The starting design is a helical minibinder of 91 residues, modelled with its first two helices lying across the strands of an H-type lectin domain-containing protein from an Acidobacteriota bacterium.

Target sequence: MRIENGRYSAGEFHERWGLVEGGLSRKRIFTDKINFSGPFENPPKVLIAISGFDISDAGVSFRSSFDVQAAHITAEGFTVQFNAYEASRVRSLTVDWLAIGA

Starting binder sequence: SNEEEQMRKLLKLGRGFIKMFIENGKFENAVKDLKVLVEFVSPEFYEDLKNIAREALAKAEKVAKDEEKAKEFARKVREVLKEVDRKAANN

The predicted pose of the binder on its target:
Amino acid sequence: MRIENGRYSAGEFHERWGLVEGGLSRKRIFTDKINFSGPFENPPKVLIAISGFDISDAGVSFRSSFDVQAAHITAEGFTVQFNAYEASRVRSLTVDWLAIGA
Amino acid sequence: SNEEEQMRKLLKLGRGFIKMFIENGKFENAVKDLKVLVEFVSPEFYEDLKNIAREALAKAEKVAKDEEKAKEFARKVREVLKEVDRKAANN
């Protein structure tokens, strides 16, 4: 068994960031690539969770809704995907992740 | 042993993710992570894994605002506890 863990942050200063300008009820997505320090034998299981955030008070909605997932998991890495829902205005997110495999 | 150290690290980090998800009402995420732990944890740590599951049940009872979601969570965690018992019986 091999584990690797890390932390990833991104926010409004990233050129592809699109989560500050809220659409009404549309899902908005930001993605980036996270590479493991070396390949696993097979695609690992990845646990991932938001450990920090900065949101803007937009006044458009009384709810802020956002989450994260690990997508396209390979032996070499995965795509971190931030999802923003409703009129949420997300300035930045920080995630912790844990890969478990061989 | 290195394998024992990796198991302790796995359980420590996994417990942290599960606790945080429950604190934020993300019960489905907590169940998913708990199931991953069941897949990778070696038999000498099954009791530690069951303790994580029991802690999760107790925490959810204290923080849940949606009774239906809390009941569904409890049902799924009890299924995980039964799975660990089955694995222990076959080991």
């Amino acid at each position: 068994m091999r584990i690797e863990n890390g932390r990833y942050s991104a926010g409004e200063f990233h050129e592809r960031w699109g989560l500050v300008e809220g659409g009404l009820s549309r899902k908005r997505i930001f993605t980036d690539k996270i590479n493991f320090s070396g390949p696993f034998e097979n695609p690992p299981k990845v646990l991932i969770a938001i450990s920090g955030f900065d949101i803007s008070d937009a006044g458009v909605s009384f709810r802020s809704s956002f989450d994260v997932q690990a997508a396209h998991i390979t032996a070499e890495g995965f795509t971190v995907q931030f999802n923003a829902y409703e009129a949420s205005r997300v300035r930045s997110l920080t995630v912790d992740w844990l890969a478990i495999g061989a | 042993s290195n394998e024992e150290e990796q198991m302790r690290k796995l359980l420590k980090l996994g417990r942290g993710f599960i606790k945080m998800f429950i604190e934020n009402g993300k019960f489905e995420n907590a169940v998913k992570d708990l199931k991953v732990l069941v897949e990778f944890v070696s038999p000498e740590f099954y009791e530690d894994l069951k303790n994580i599951a029991r802690e999760a049940l107790a925490k959810a009872e204290k923080v849940a605002k949606d009774e239906e979601k809390a009941k569904e969570f409890a049902r799924k965690v009890r299924e995980v506890l039964k799975e660990v018992d089955r694995k222990a019986a076959n080991n």

On the binder's first helix, F17 sits amid target L47, A49, D96, W97 and L98. Toward one end, M7 meets target M1, K9 meets target I3, L10 lies against target M1 and I100, and L13 covers target N5 and L98. Toward the other, M20 and F21 share target A49. From the second helix, D33 rests on target L47, V36 on target K45 and L47, and F40 on target K45 and I100.

All structures here are computed, and the binding effects estimated from them have not been tested by experiment.

What happens when the starting design takes E3R and D33E together?

Prediction: The mutant is expected to be a much weaker binder. Position 3 has no lasting target contact with either side chain, and E33 rests on target L47 as D33 did. Target K45 loses binder V36 but forms a salt bridge with binder E39. These contacts do not explain so large a drop, and neither change can be blamed alone.

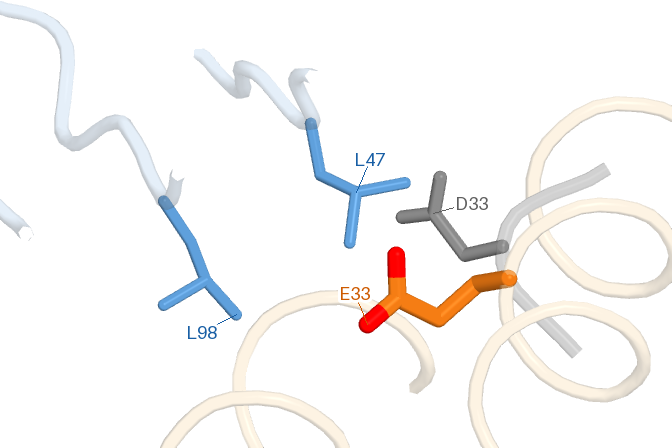
D33E beside target L47 and L98, with the old side chain in gray, the new one in orange and target residues in blue. Dashes in these pictures mark polar contacts in a single prediction; the discussion ignores those that don't recur across predictions.

How does the starting design respond to Q6R with F17D?

Prediction: A much weaker binder is expected, with no reliable placement on the target. Q6 only grazes target M1 and I3, whereas F17 covers the largely nonpolar patch around target L47, A49 and L98. Trading that ring for a short, charged side chain is the likelier cause, though the changes are not separated.

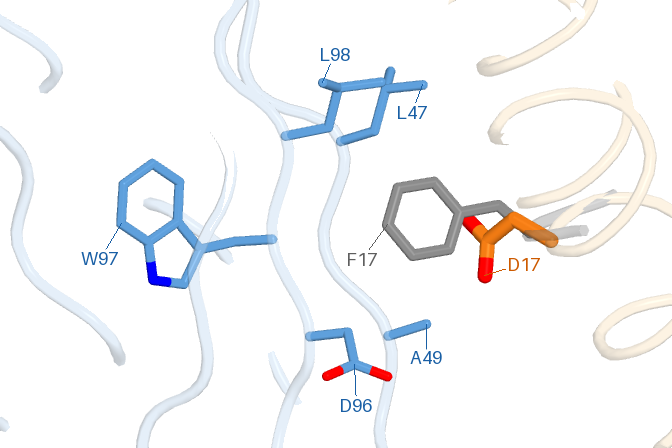
F17D laid onto the earlier design's pose, among target L47, A49, D96, W97 and L98.

What follows from pairing E3F with L13N?

Prediction: This pair is expected to give a far weaker binder than the starting design. Position 3 still makes no steady contact. N13 keeps target L98 but loses target N5, and binder V36 leaves target K45. Polar asparagine probably covers the target's leucine less well than L13 does, although E3F may contribute.

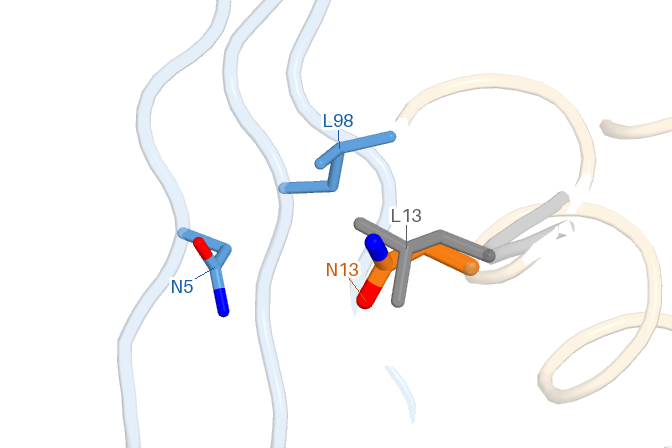
L13N next to target N5 and L98.

What does D33I do on its own?

Prediction: It is expected to make the starting design a much weaker binder. I33 still lies on target L47. Binder L10 gains target I3, and target K45 exchanges its contact with binder V36 for a salt bridge to binder E39. The contacts give no clear cause; perhaps this position needs a polar tip despite its nonpolar neighbor.

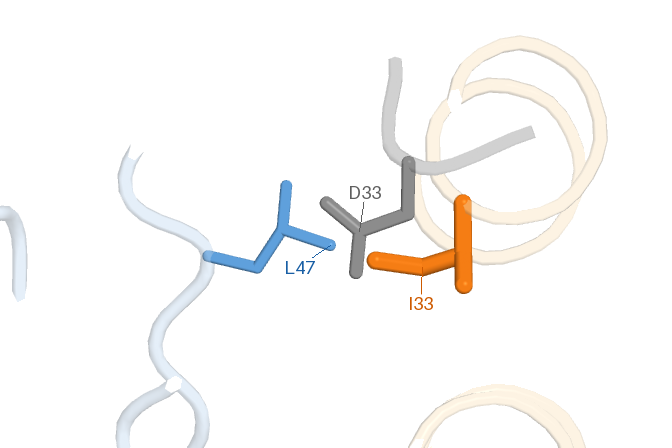
D33I against target L47.

How does F40V, on the second helix, compare with the starting design?

Prediction: The expected result is a much weaker binder. F40 spans target K45 and I100, while valine reaches only I100. The ring probably supplies useful packing along the lysine's hydrocarbon stem. Binder L10 gains target I3 and binder E39 pairs with target K45, apparently without making up the loss.

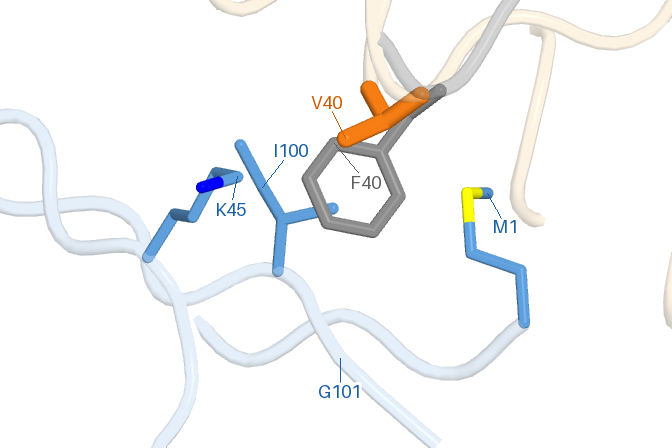
F40V with target M1, K45, I100 and G101.

And what about F40K at the same position?

Prediction: This mutant is also expected to be a much weaker binder than the starting design. K40 keeps target I100 and binder L10 gains target I3, but positions 36 and 40 both lose target K45. Lysine lacks the ring's broad face, and its charge may repel the target's lysine.

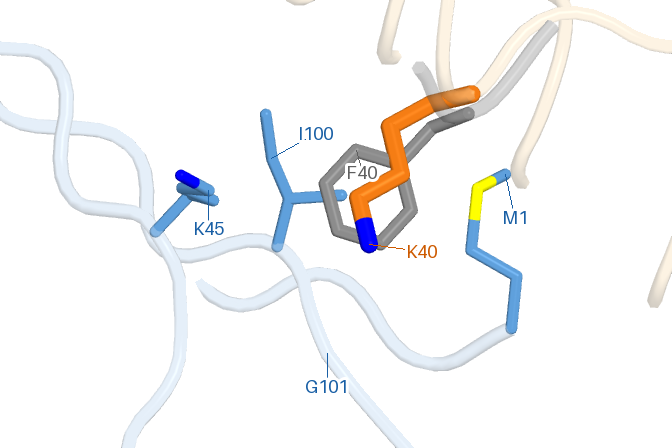
F40K with target M1, K45, I100 and G101.

What comes of combining E3Q with F17D?

Prediction: A far weaker binder than the starting design is expected. Position 3 again has no steady contact. D17 hydrogen-bonds to the backbone of target I48, but of the ring's former partners it keeps only target A49. The binder shifts: its L10 moves from target M1 and I100 to target L47 and L98, and its Q6 replaces K9 on target I3. Both mutants containing F17D disturb the pose, suggesting that the ring anchors it.

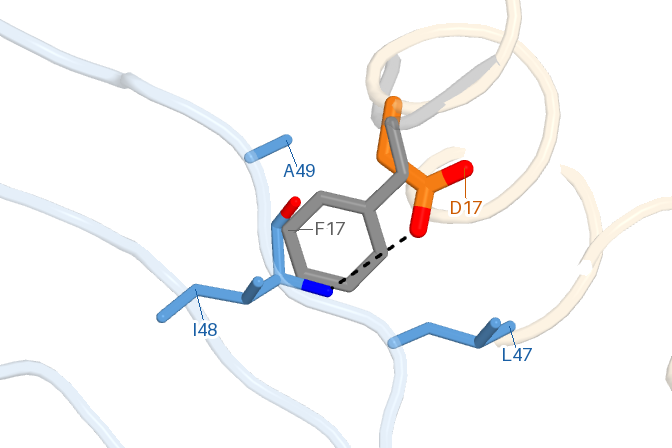
F17D near target L47, I48 and A49, with the old binder laid onto the new pose.

How do E3F and L10H affect the starting design?

Prediction: Together they are expected to yield a much weaker binder, and no dependable pose emerges. E3 has no steady contact to lose, while L10 fits against target M1 and I100. A polar histidine ring plausibly suits those greasy side chains poorly, though its effect is not isolated.

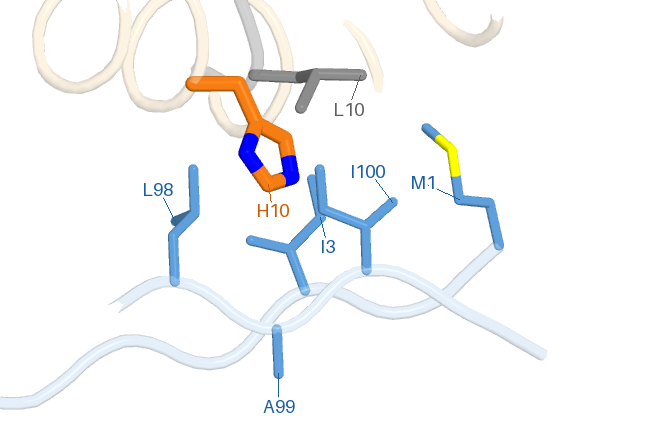
L10H among target M1, I3, L98, A99 and I100.

What is the effect of F21L, further along the first helix?

Prediction: The mutant is expected to be a stronger binder than the starting design. Leucine keeps the contact with target A49, and K26, in a binder loop, gains a hydrogen bond to the backbone of target F66. The smaller side chain may let this end of the binder settle closer. F21L is carried forward in the best design so far.

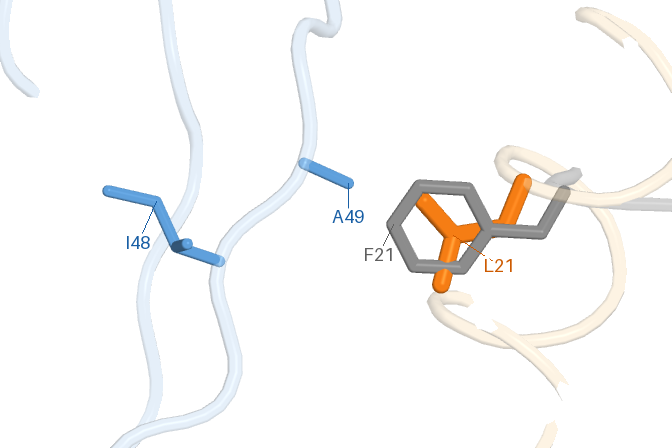
F21L beside target I48 and A49.

With F21L in place, what do Q6W and F40L do?

Prediction: They are expected to produce a much weaker binder. Q6 touches target I3 in this background, and W6 spreads over target M1, R2, I3 and I100. However, L40 keeps only target I100, giving up target M1 and K45. Binder M7 and L10 also lose target M1, and L13 loses target N5. Tryptophan may displace its neighbors, and the earlier changes at position 40 suggest that removing that ring is costly in itself.

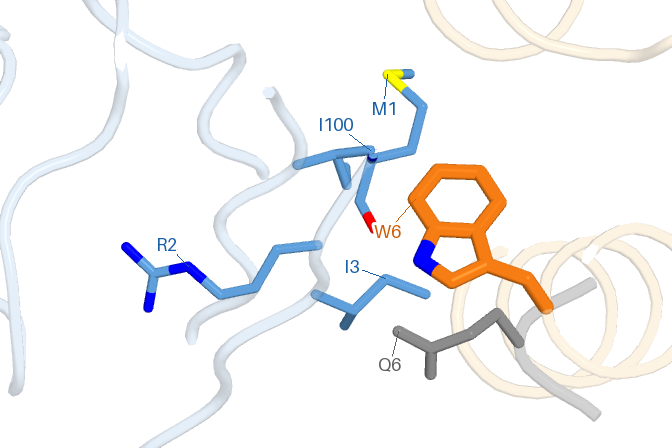
Q6W with target M1, R2, I3 and I100.

How does K69Y, on the fourth helix, compare with the best design so far?

Prediction: Binding is expected to be about the same. Neither side chain holds a target contact, which probably explains the indifference. Binder N24 gains a hydrogen bond to the backbone of target I50 without evident benefit, and the change is not kept.

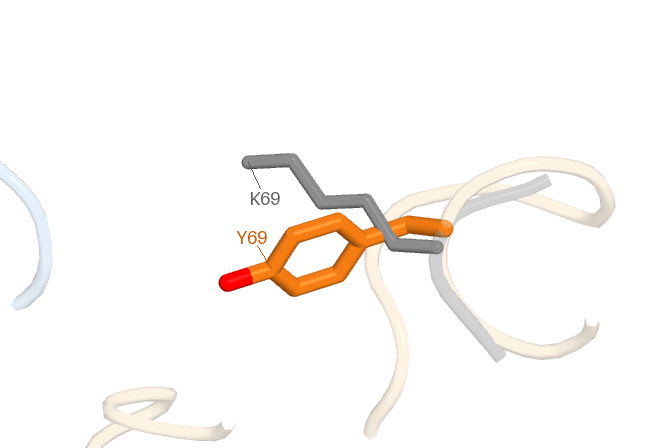
K69Y, with no target residue near enough to draw.

What does V36I do to the best design so far?

Prediction: An about equally strong binder is expected. Isoleucine lies against target K45 and L47 just as valine does. Both are branched and nonpolar, and the extra carbon seems to fit without adding anything. V36 stays.

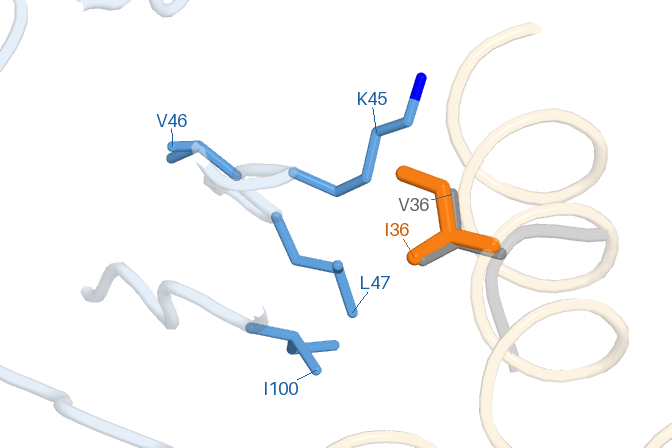
V36I beside target K45, V46, L47 and I100.

What happens when K9R and D33E are added to the F21L design?

Prediction: This mutant is expected to be a stronger binder. Where K9 only brushes target I3 and N5, R9 lies against the first and hydrogen-bonds to the second. E33 keeps target L47 and adds a hydrogen bond to the backbone of target I48. Longer reach may help at both positions, but neither change can take the credit alone. D33E formed no such bond alongside E3R in the starting design, so its role appears to depend on context. Both changes join F21L in the best design so far.

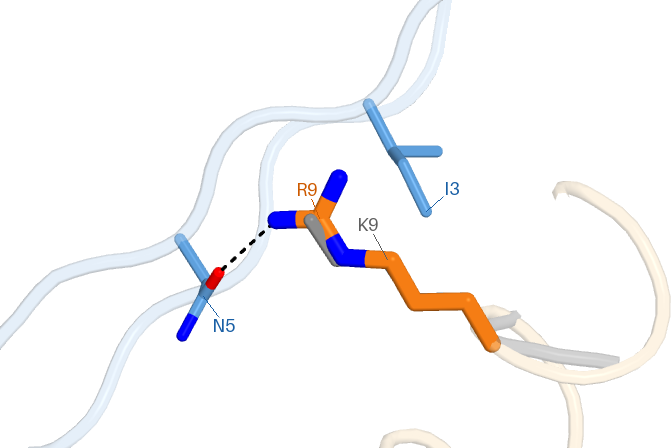
K9R next to target I3 and N5.

How does this design respond to K26Q in the loop?

Prediction: A weaker binder is expected. K26 hydrogen-bonds to the backbone of target R63 and F66 and leans on target D67. Glutamine retains only the D67 contact, and binder N24 loses its hydrogen bond to target R63. Lysine's long, positively charged side chain probably reaches backbone oxygens that glutamine cannot. K26 stays.

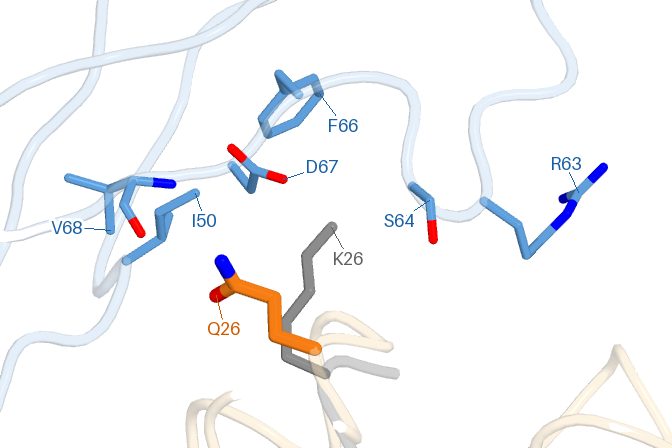
K26Q with target I50, R63, S64, F66, D67 and V68.

What results from L10K together with V36Y?

Prediction: The mutant is expected to be a much weaker binder than the best design so far, and it cannot be placed with confidence. L10K puts a charge where leucine meets target M1 and I100, while V36Y puts a large ring where valine meets target K45 and L47. Buried charge, crowding or both could be responsible.

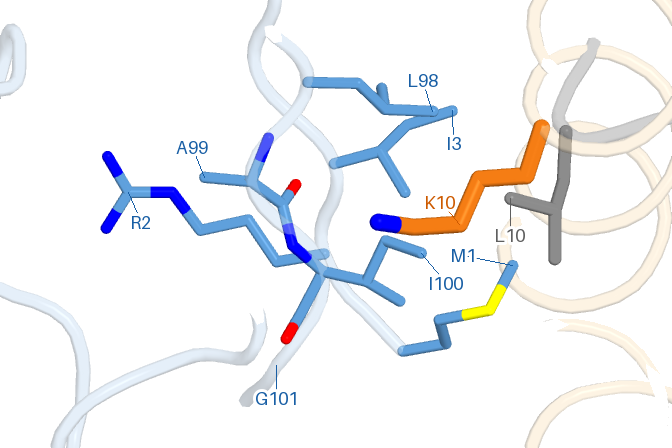
L10K laid onto the earlier design's pose, near target M1, I3, L98 and I100.

How do Q6R and G14F fare against the best design so far?

Prediction: They are expected to make a far weaker binder, with no trustworthy pose. Q6 only skims target M1, R2 and I3, and G14 is just within reach of target L98. Glycine may let the helix lie close to the sheet, leaving no room for a ring. Q6R is never tried alone, so its share is unknown.

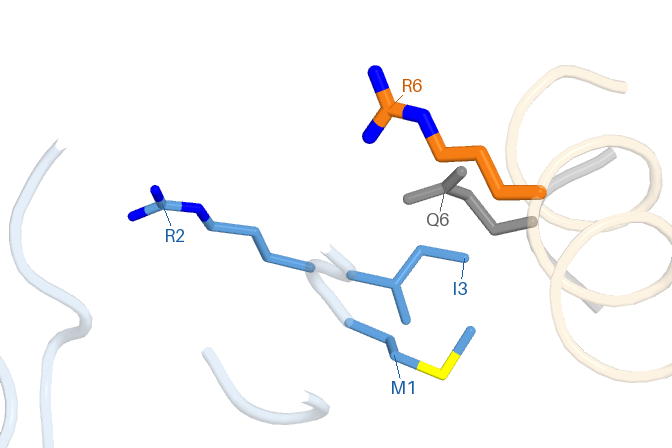
Q6R laid onto the earlier design's pose, beside target M1, R2 and I3.

What difference does L13Y make?

Prediction: The mutant is expected to bind about as well as the best design so far. Tyrosine keeps target N5 and L98 and adds a hydrogen bond to that asparagine, while target M1 passes from binder L10 to binder Q6. The ring seems to preserve leucine's nonpolar cover, and the new bond may merely replace one with water. L13 stays.

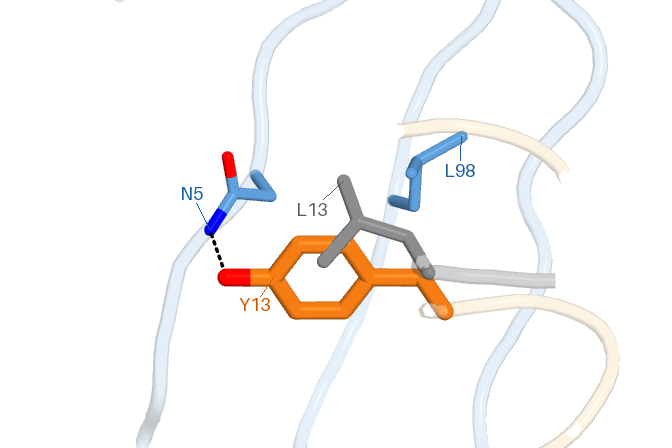
L13Y against target N5 and L98.

What happens with K26L in the loop?

Prediction: A much weaker binder than the best design so far is expected. Leucine loses the backbone hydrogen bonds to target R63 and F66 as well as the contact with target D67, and binder N24 again lets go of target R63. Glutamine at least keeps target D67, which may explain its smaller penalty.

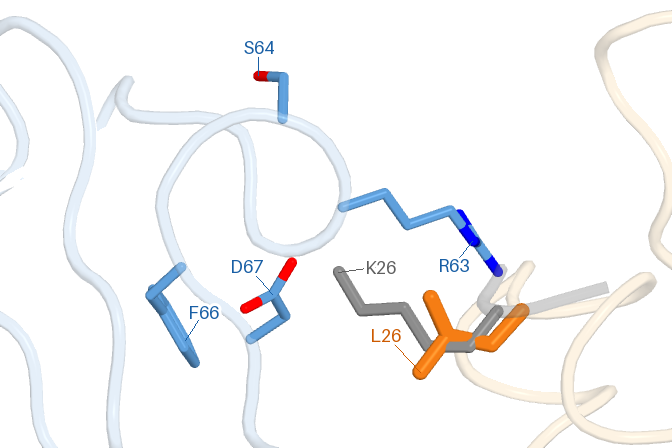
K26L with target R63, S64, F66 and D67.

How does L10M compare with the best design so far?

Prediction: Binding is expected to be essentially unchanged. Methionine meets target M1 and I100 as leucine does, consistent with a site that accepts a flexible nonpolar side chain. Binder F40 gains target G101, while binder F17 loses target A49. The change is not kept.

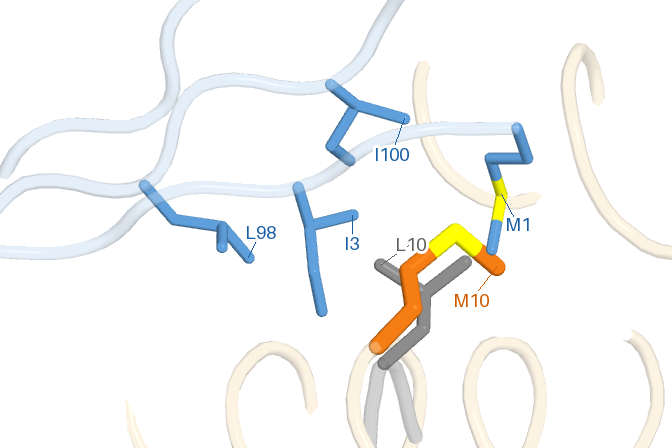
L10M among target M1, I3, L98 and I100.

The best design overall carries K9R, F21L and D33E. It is expected to be a stronger binder than the starting design, and its interface is modelled with confidence.

Final binder sequence: SNEEEQMRRLLKLGRGFIKMLIENGKFENAVKELKVLVEFVSPEFYEDLKNIAREALAKAEKVAKDEEKAKEFARKVREVLKEVDRKAANN

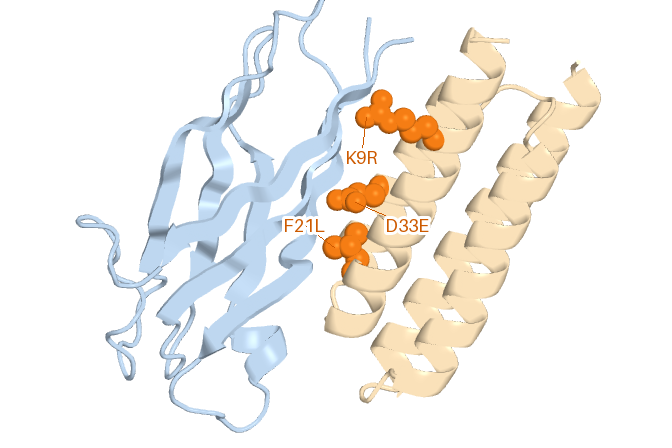
The whole final complex, with the target in pale blue, the binder in pale orange and the side chains that differ from the start as orange spheres.

Against this target, the predictions favor a nonpolar center that covers target L47, A49, L98 and I100. Binder F17 appears to anchor it, and position 40 does best with phenylalanine spanning target M1, K45 and I100. Around these rings, leucine or methionine serves at binder position 10, leucine or tyrosine at 13, and valine or isoleucine at 36. At 21, leucine is preferred to phenylalanine.

At the rim, the predictions favor long polar side chains that reach hydrogen-bond partners. The clearest case is binder K26, which engages the backbone of target R63 and F66, with binder N24 bonding nearby. Binder R9 and E33, reaching target N5 and the backbone of target I48, are supported as a pair.

The predictions argue against valine or lysine at binder position 40, isoleucine at 33, and giving up the lysine at 26. Less directly, since the evidence comes from paired changes, they discourage histidine or lysine at 10, asparagine at 13, aspartate at 17, and bulky rings at 14 or 36. New contacts alone do not ensure stronger predicted binding, particularly when they come at the cost of the existing packing.